# Nanobody variants against a bacterial aldoketomutase

Target, aldoketomutase: MKYLHAMIRTNKIDDTLFFYCELMGLKLLRKKDSEAGRFSLYFLATHDGAPEIEVTHNWDEKEYSNGDNFGHFAFSVDNIYEQCEKFMQAGVDILRPPRDGYMAFVKDPNNISIELLQDGERLEPIEPWISMKSIGTW

Starting nanobody (numbered sequentially along the chain): QVQLQESGGGLVQAGGSLRLSCAGSGRTSDLDRMAWFRQAPGKEREFVSSIFWELGVTVYRDSVKGRFTIARDNAANAVYLQMNSLKPEDTAVYYCAADLRNSYGYYWGQGTQVTVSS

The predicted pose of the binder on its target:
Amino acid sequence: MKYLHAMIRTNKIDDTLFFYCELMGLKLLRKKDSEAGRFSLYFLATHDGAPEIEVTHNWDEKEYSNGDNFGHFAFSVDNIYEQCEKFMQAGVDILRPPRDGYMAFVKDPNNISIELLQDGERLEPIEPWISMKSIGTW
Amino acid sequence: QVQLQESGGGLVQAGGSLRLSCAGSGRTSDLDRMAWFRQAPGKEREFVSSIFWELGVTVYRDSVKGRFTIARDNAANAVYLQMNSLKPEDTAVYYCAADLRNSYGYYWGQGTQVTVSS
């Protein structure tokens, strides 16, 4: 058995591709369109052969909510401070900052929680991260 | 490695148009996407638009959507940015960037100046 992908829906496809591809560095491995079904599927991954996020974009505009059930995706990152700085520069709020040099939370444009974990050993705790306050819920 | 060279910048009046070009050389067979970024004086470099190389999918920052069009020419290893209805806020150095499927980070061009006078 191999874990292949998890699927999410979006009515904000441009923002979603920007978040996962431009800010997080994911690659767009393939796309499938259905004229009959009036949707597009975008398959994103960190590299070829990795587990994927399937982003479903229905062409007919629709609002989605996550309810209380769905949790988060988690990604290992090379440098959590650099990744969080990149998010901040793009206007993404750091909900749980990496005060410990190890773990942070943000949300994607669809209000889906994203956990970031420092690859390898935690980084040395430094400012401004040590003093940065959490905001909201994740 | 990928090497990138921008051209087409210049001075234009508000409401005018410019077309930027970026020629890529080197190993372009494993490109994931090419992109345009810009940096205004005293500001951070910001994303403008990207095109996924093989699939042709485009992404635009909201502030340029409907005014700018990114296009690719696979045979020429080139990406273009058609900029219409230019505003003074579009004044910046524009950078071409390339991301490979199996590497981290962008390869960057040297930039081309775009100045929009009011």
């Amino acid at each position: 058995m191999k874990y292949l992908h998890a699927m999410i829906r979006t009515n904000k496809i441009d923002d979603t591709l920007f978040f996962y591809c431009e800010l997080m560095g994911l690659k767009l491995l393939r796309k499938k369109d259905s004229e009959a079904g009036r949707f597009s599927l975008y398959f994103l991954a960190t590299h070829d052969g990795a587990p994927e996020i399937e982003v479903t974009h229905n062409w007919d505009e629709k609002e989605y909510s996550n309810g209380d059930n769905f949790g988060h995706f988690a990604f290992s990152v090379d440098n959590i401070y650099e990744q969080c700085e990149k998010f901040m520069q793009a206007g993404v709020d750091i909900l749980r900052p990496p005060r410990d040099g190890y773990m942070a939370f943000v949300k994607d444009p669809n209000n889906i929680s994203i956990e970031l974990l420092q690859d390898g050993e935690r980084l040395e705790p430094i400012e401004p991260w040590i003093s940065m306050k959490s905001i909201g819920t994740w | 490695q990928v090497q990138l060279q921008e051209s087409g910048g210049g001075l234009v009046q508000a409401g005018g148009s410019l077309r930027l070009s970026c020629a890529g050389s080197g190993r372009t067979s494993d490109l994931d996407r090419m992109a345009w970024f810009r940096q205004a004086p005293g500001k951070e470099r910001e994303f403008v638009s990207s095109i996924f190389w093989e699939l042709g999918v485009t992404v635009y920052r909201d502030s340029v959507k409907g005014r700018f069009t990114i296009a690719r020419d696979n045979a020429a290893n080139a990406v273009y940015l058609q900029m219409n209805s230019l505003k003074p806020e579009d004044t910046a150095v524009y950078y071409c960037a390339a991301d490979l499927r199996n590497s981290y980070g962008y390869y960057w061009g040297q930039g081309t100046q775009v100045t929009v006078s009011s």

All structures and binding effects described here were computed, and however plausible they seem, none was measured.

## 1. R33P and N102V

The first variant carried R33P in CDR1 and N102V in CDR3. The binder's Arg33 had formed a salt bridge with target Glu22, packed against Cys21 and Glu22, and hydrogen-bonded to the backbone of Cys21 and Leu26, though it lay near the like-charged Lys27. Binder Asn102 only grazed target His47 and Asp48.

Predicted affinity fell sharply, and the starting design remained the baseline. No reliable binding pose emerged. Proline lacks arginine's charge and hydrogen-bond donors, a likely cause, although the two replacements were not separated.

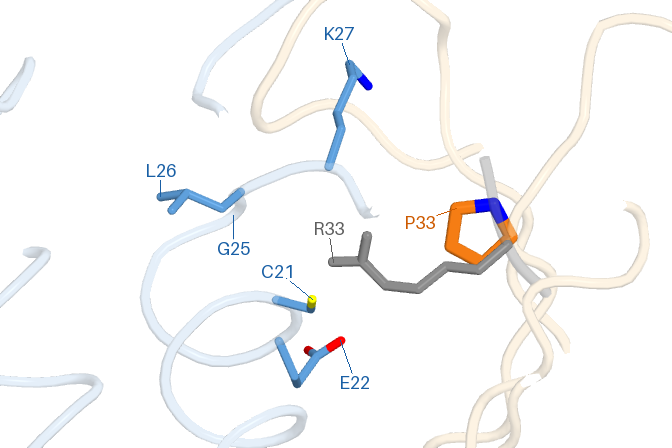
R33P beside target Cys21, Glu22, Leu26 and Lys27, with the old side chain gray, the new one orange and target residues blue. These views use one predicted model apiece and draw its polar contacts as dashes; the text counts only contacts that most of the models share.

## 2. S50I and N102R

S50I replaced a CDR2 serine that hydrogen-bonded to target Glu22, and N102R replaced the asparagine at the interface's edge.

The variant scored about level with the baseline and was not kept. The binder's Ile50 and Arg102 made only glancing contact with target Glu22 and Asp48, respectively. The serine's hydrogen bond seemed dispensable, and the new positive charge formed no salt bridge.

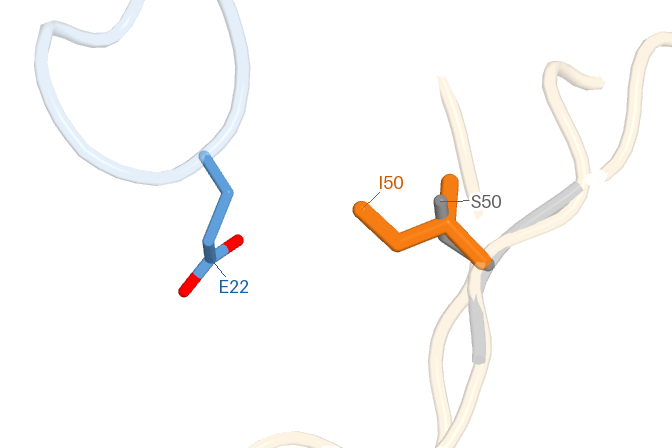
S50I next to target Glu22.

## 3. F52A and L100I

F52A removed a CDR2 ring that rested on target Cys21 and Leu28. L100I changed a CDR3 residue whose backbone hydrogen-bonded to target Lys27.

This pair was far inferior by the score and was discarded. The model could not place the binder with confidence. Alanine probably left the hydrophobic patch uncovered, though the branched isoleucine may also have disturbed CDR3.

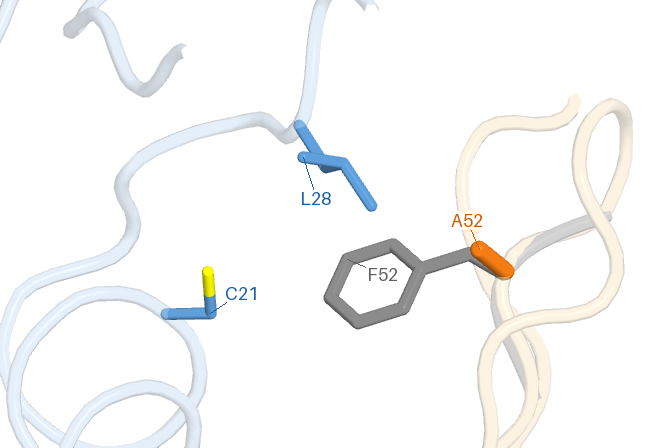
F52A near target Cys21 and Leu28, with the variant laid onto the earlier design's pose.

## 4. L100A and N102E

Two CDR3 replacements followed: L100A, at the backbone contact with target Lys27, and N102E, where asparagine brushed target His47 and Asp48.

Predicted affinity hardly moved, so the baseline stood. Binder Ala100 kept the hydrogen bond, which does not use the side chain, and Glu102 made no lasting contact. Position 102 had now accepted either charge, suggesting that it contributed little.

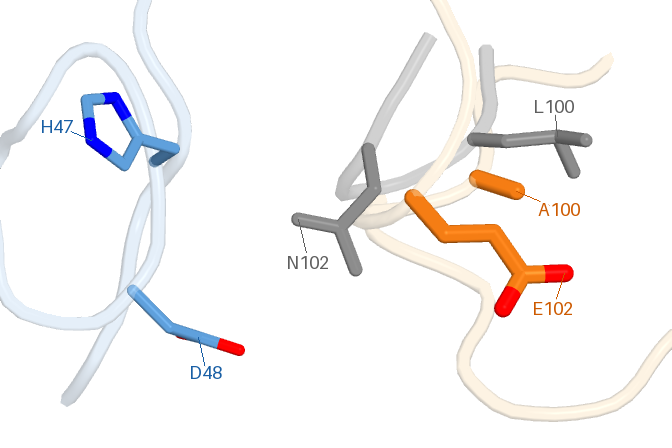
L100A and N102E, shown with target His47 and Asp48.

## 5. S50R

S50R put a long, positive side chain in place of the binder serine that hydrogen-bonded to target Glu22.

The replacement was expected to reduce affinity greatly and was dropped. No dependable pose was found, despite the complementary charge. Since the more compact isoleucine had been tolerated, arginine may have been too long for the space.

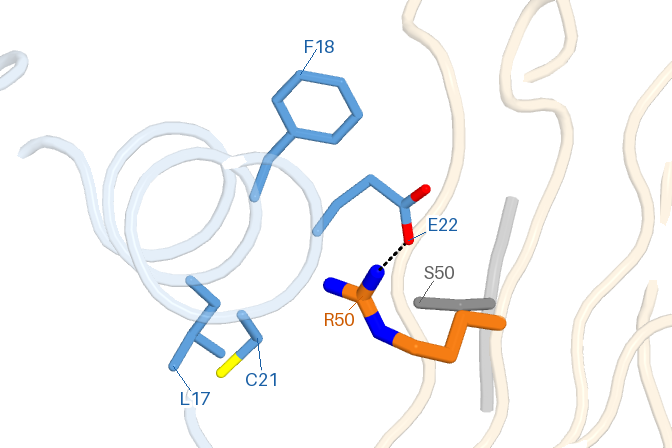
S50R with target Leu17, Phe18, Cys21 and Glu22.

## 6. F52W

F52W enlarged the binder's aromatic side chain lying against target Cys21 and Leu28.

Predicted affinity rose, and this variant became the baseline. Trp52 packed on the same two residues, its broader ring presumably covering them more fully. The backbone of binder Tyr60 gained a hydrogen bond to target Asp14. Binder Arg33 lost its hydrogen bond to target Cys21 but also its unfavorable closeness to Lys27, and binder Asp32 stopped packing on that lysine.

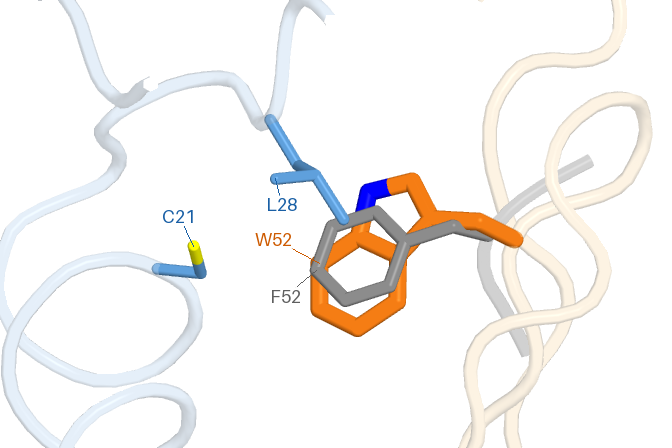
F52W against target Cys21 and Leu28.

## 7. T58Y and Y106H

T58Y changed a CDR2 threonine in faint contact with target Asp14. Y106H changed a CDR3 tyrosine that both hydrogen-bonded to and packed on target Glu22.

The score was essentially unchanged, and neither replacement was carried forward. Binder His106 preserved the hydrogen bond without the packing, while Tyr58 stayed marginal. A smaller polar ring apparently could serve as the glutamate's partner.

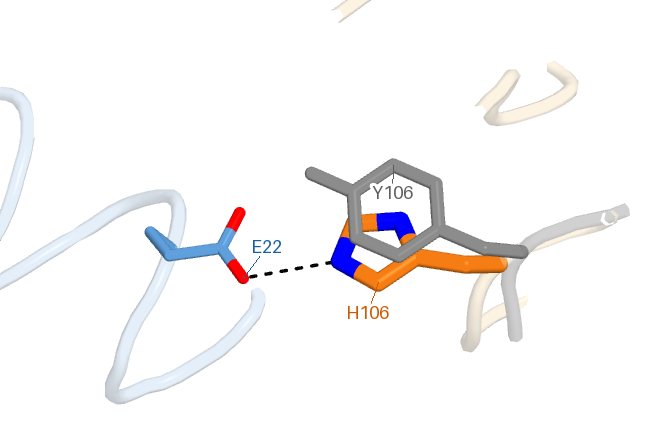
Y106H beside target Glu22.

## 8. R33V and W52L

R33V and W52L introduced aliphatic side chains at two binder positions. Arg33 had supplied a salt bridge to target Glu22 and packing on Cys21; Trp52 had covered target Cys21 and Leu28.

The variant scored far below the baseline and was set aside. It adopted a different pose, with binder Val33 on target Asp100 and binder Leu52 on target Tyr102 and Arg122. Losing the charge and the large ring together probably left too little to hold the original site.

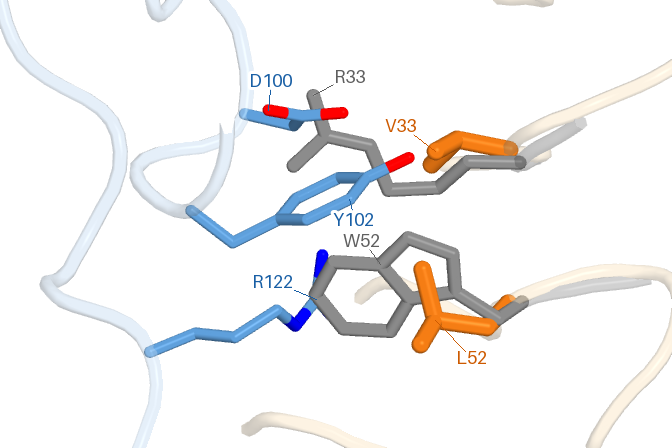
W52L and R33V with target Asp100, Tyr102 and Arg122, the old binder laid onto the new pose.

## 9. V59Y

In CDR2, V59Y replaced a valine packed against Leu17 and Phe18 on a target helix.

A steep fall in predicted affinity followed, leaving the baseline in place. The variant had no convincing pose. Valine likely fitted closely against the helix, with little room for a tyrosine ring.

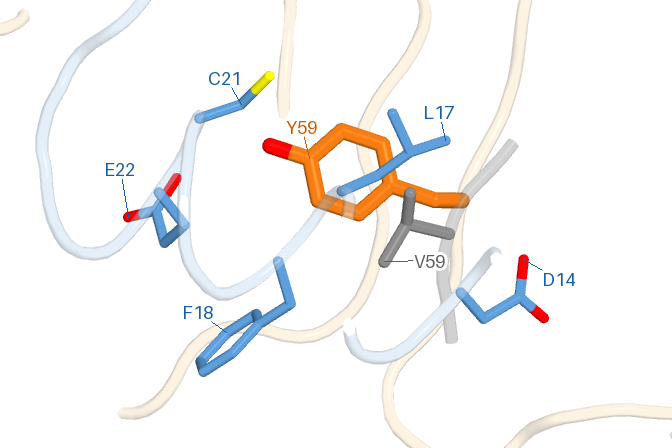
V59Y among target Asp14, Leu17, Phe18, Cys21 and Glu22.

## 10. R33K and S103G

R33K exchanged one positive side chain for another where the binder paired with target Glu22 and touched Cys21. S103G changed a CDR3 serine that had no steady target contact in the baseline.

Superior by the score, this variant became the baseline, with both replacements joining F52W. Binder Lys33 kept the salt bridge without the Cys21 packing, and Gly103 made no stable contact. Lysine may have fitted more easily beside the tryptophan, or glycine may have relaxed the loop; neither was tested alone.

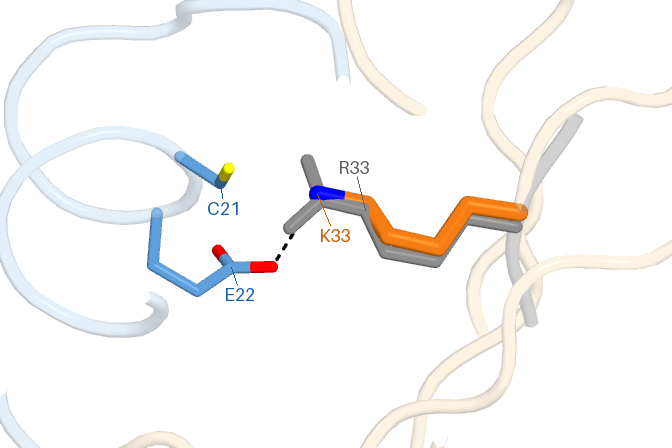
R33K near target Cys21 and Glu22.

## 11. L55I and V57Y

L55I and V57Y altered two CDR2 residues facing the target's strands. Leu55 had packed on target Leu28 and Arg30, and Val57 on target Leu28, Lys31 and Tyr42.

The pair was expected to reduce affinity substantially and was not retained. Binder Ile55 touched target Leu28 and Lys31, while Tyr57 packed on target Leu17 and Tyr42 and hydrogen-bonded to Asp14. Despite some gains elsewhere, binder Val59, Tyr60 and Arg61 lost their respective contacts with target Leu17, Asp14 and Phe18. The bulky tyrosine may have pushed this stretch off the helix, though L55I could share responsibility.

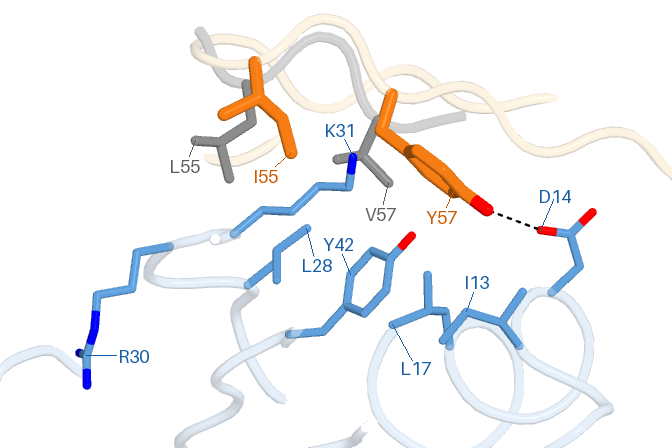
V57Y and L55I with target Asp14, Leu17, Leu28, Arg30, Lys31 and Tyr42.

## 12. S50E

S50E placed a glutamate at binder position 50, where serine by now only skimmed target Glu22.

The variant ranked far below the baseline by the score and was dropped. Its pose could not be settled. Repulsion from Glu22 was plausible, but arginine had also fared badly, so the site more likely disfavored long, charged side chains of either sign.

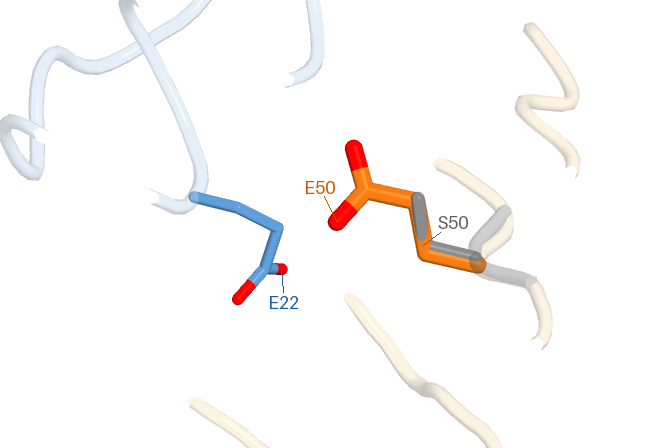
S50E beside target Glu22, with the variant laid onto the earlier design's pose.

## 13. Y106L

Y106L substituted leucine for the binder tyrosine that packed on target Glu22 and hydrogen-bonded to it.

Predicted affinity fell a long way, and the tyrosine was kept. Leu106 made no persistent contact. Binder Ser50 regained its bond to Glu22, but the Asp99 salt bridge to target Lys27 disappeared, as did the Tyr60 and Arg61 contacts with the target helix. Together with the tolerated histidine, this suggested that position 106 needed a ring able to hydrogen-bond.

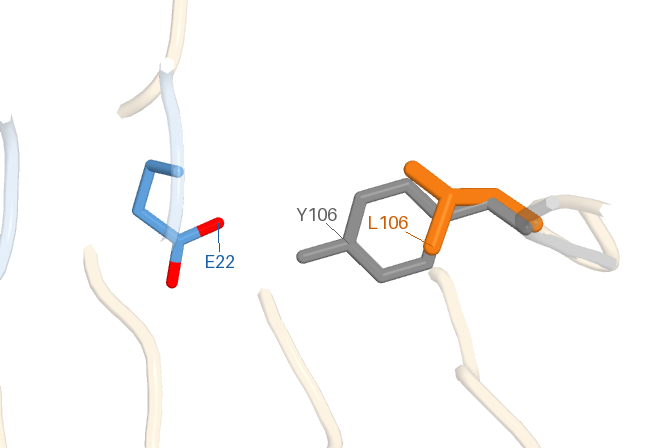
Y106L next to target Glu22.

## 14. V57R

V57R lengthened and charged the binder residue nestled among target Leu28, Lys31 and Tyr42.

It proved markedly inferior by the score, and the baseline was unchanged. Arg57 formed a salt bridge with target Asp14, hydrogen-bonded to Tyr42 and packed on Ile13 and Tyr42, but it left Leu28 and lay near the positive Lys31. Binder Val59, Tyr60 and Arg61 lost the same helix contacts as in the tyrosine variant. In both cases, a large residue reaching Asp14 seemed to cost more in fit than its new bonds returned.

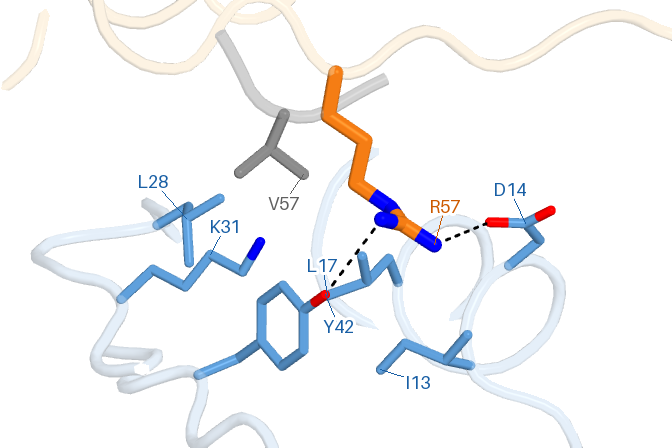
V57R with target Ile13, Asp14, Leu28, Lys31 and Tyr42.

## 15. K33G and Y106W

K33G and Y106W changed both of the binder's polar partners for target Glu22: the salt-bridging lysine and the hydrogen-bonding tyrosine.

The variant scored well below the baseline, a large loss, and was discarded. The binder moved to another pose, where Gly33 had no steady contact and Trp106 packed on target Arg99 and Ile130 and hydrogen-bonded to the Arg99 backbone. Disrupting both links to Glu22 probably released the original site, though the separate effects were unknown.

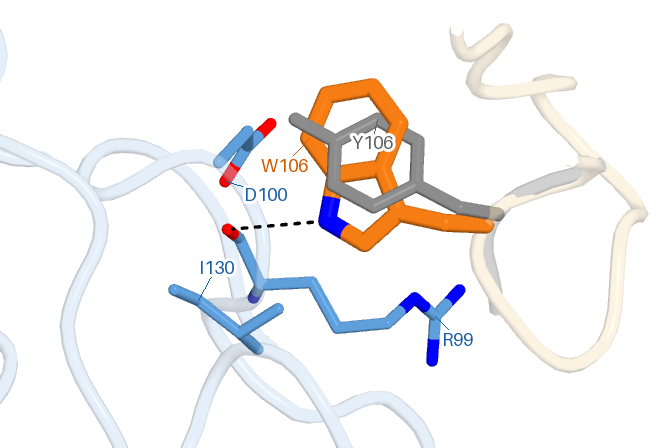
Y106W with target Arg99, Asp100 and Ile130, the old binder laid onto the new pose.

## 16. Y104H and G105N

Y104H and G105N replaced neighboring CDR3 residues, neither of which had been in steady contact with the target.

The pair was expected to enhance affinity, and both replacements entered the baseline. His104 and Asn105 also lacked stable contacts, but the backbone of binder Gly103 gained a hydrogen bond to target Lys27. The benefit may have come indirectly through loop shape and could not be assigned to either replacement.

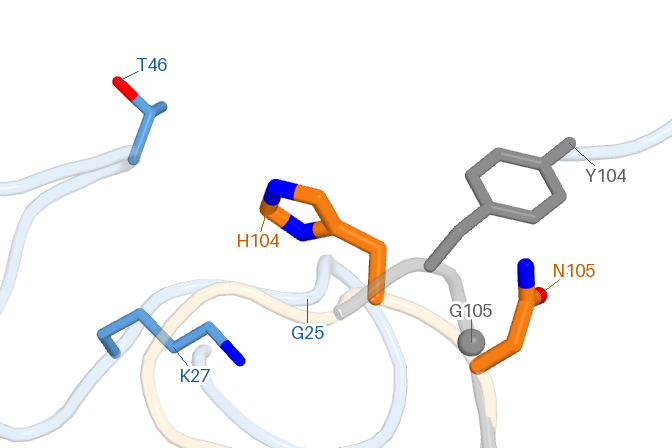
Y104H and G105N near target Gly25, Lys27 and Thr46.

## The final design and the target's preferences

The last variant was the best overall. Carrying R33K, F52W, S103G, Y104H and G105N, it scored far above the starting design and had a confidently predicted interface.

Final nanobody: QVQLQESGGGLVQAGGSLRLSCAGSGRTSDLDKMAWFRQAPGKEREFVSSIWWELGVTVYRDSVKGRFTIARDNAANAVYLQMNSLKPEDTAVYYCAADLRNGHNYYWGQGTQVTVSS

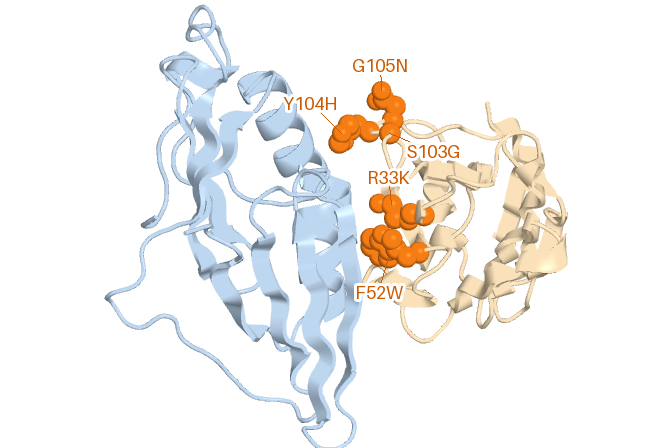
The whole final complex, with the target pale blue, the binder pale orange and side chains that differ from the start as orange spheres.

The predictions favored a positive residue at binder position 33 and a hydrogen-bonding ring, tyrosine or histidine, at 106, both directed at target Glu22. They also favored a large aromatic at 52, best as tryptophan, over target Cys21 and Leu28. Compact valines suited binder position 57, against target Leu28, Lys31 and Tyr42, and position 59, against the helix at Leu17.

Around this core, binder Phe47 and Arg61 packed on target Phe18, Tyr60 and Lys65 engaged target Asp14, and Arg101 paired with target Asp48, though none of these was varied. CDR3 held target Lys27 through Asp99 and the backbones of Leu100 and Gly103, while binder position 102 tolerated either charge.

The predictions argued against long, charged side chains at binder position 50, bulky ones at 57 or 59, and leucine at 106. Every variant lacking the positive charge at 33 or the aromatic ring at 52 also scored far lower, although each carried a second replacement. New polar bonds were not favored when they came at the expense of the existing fit against the target's helix.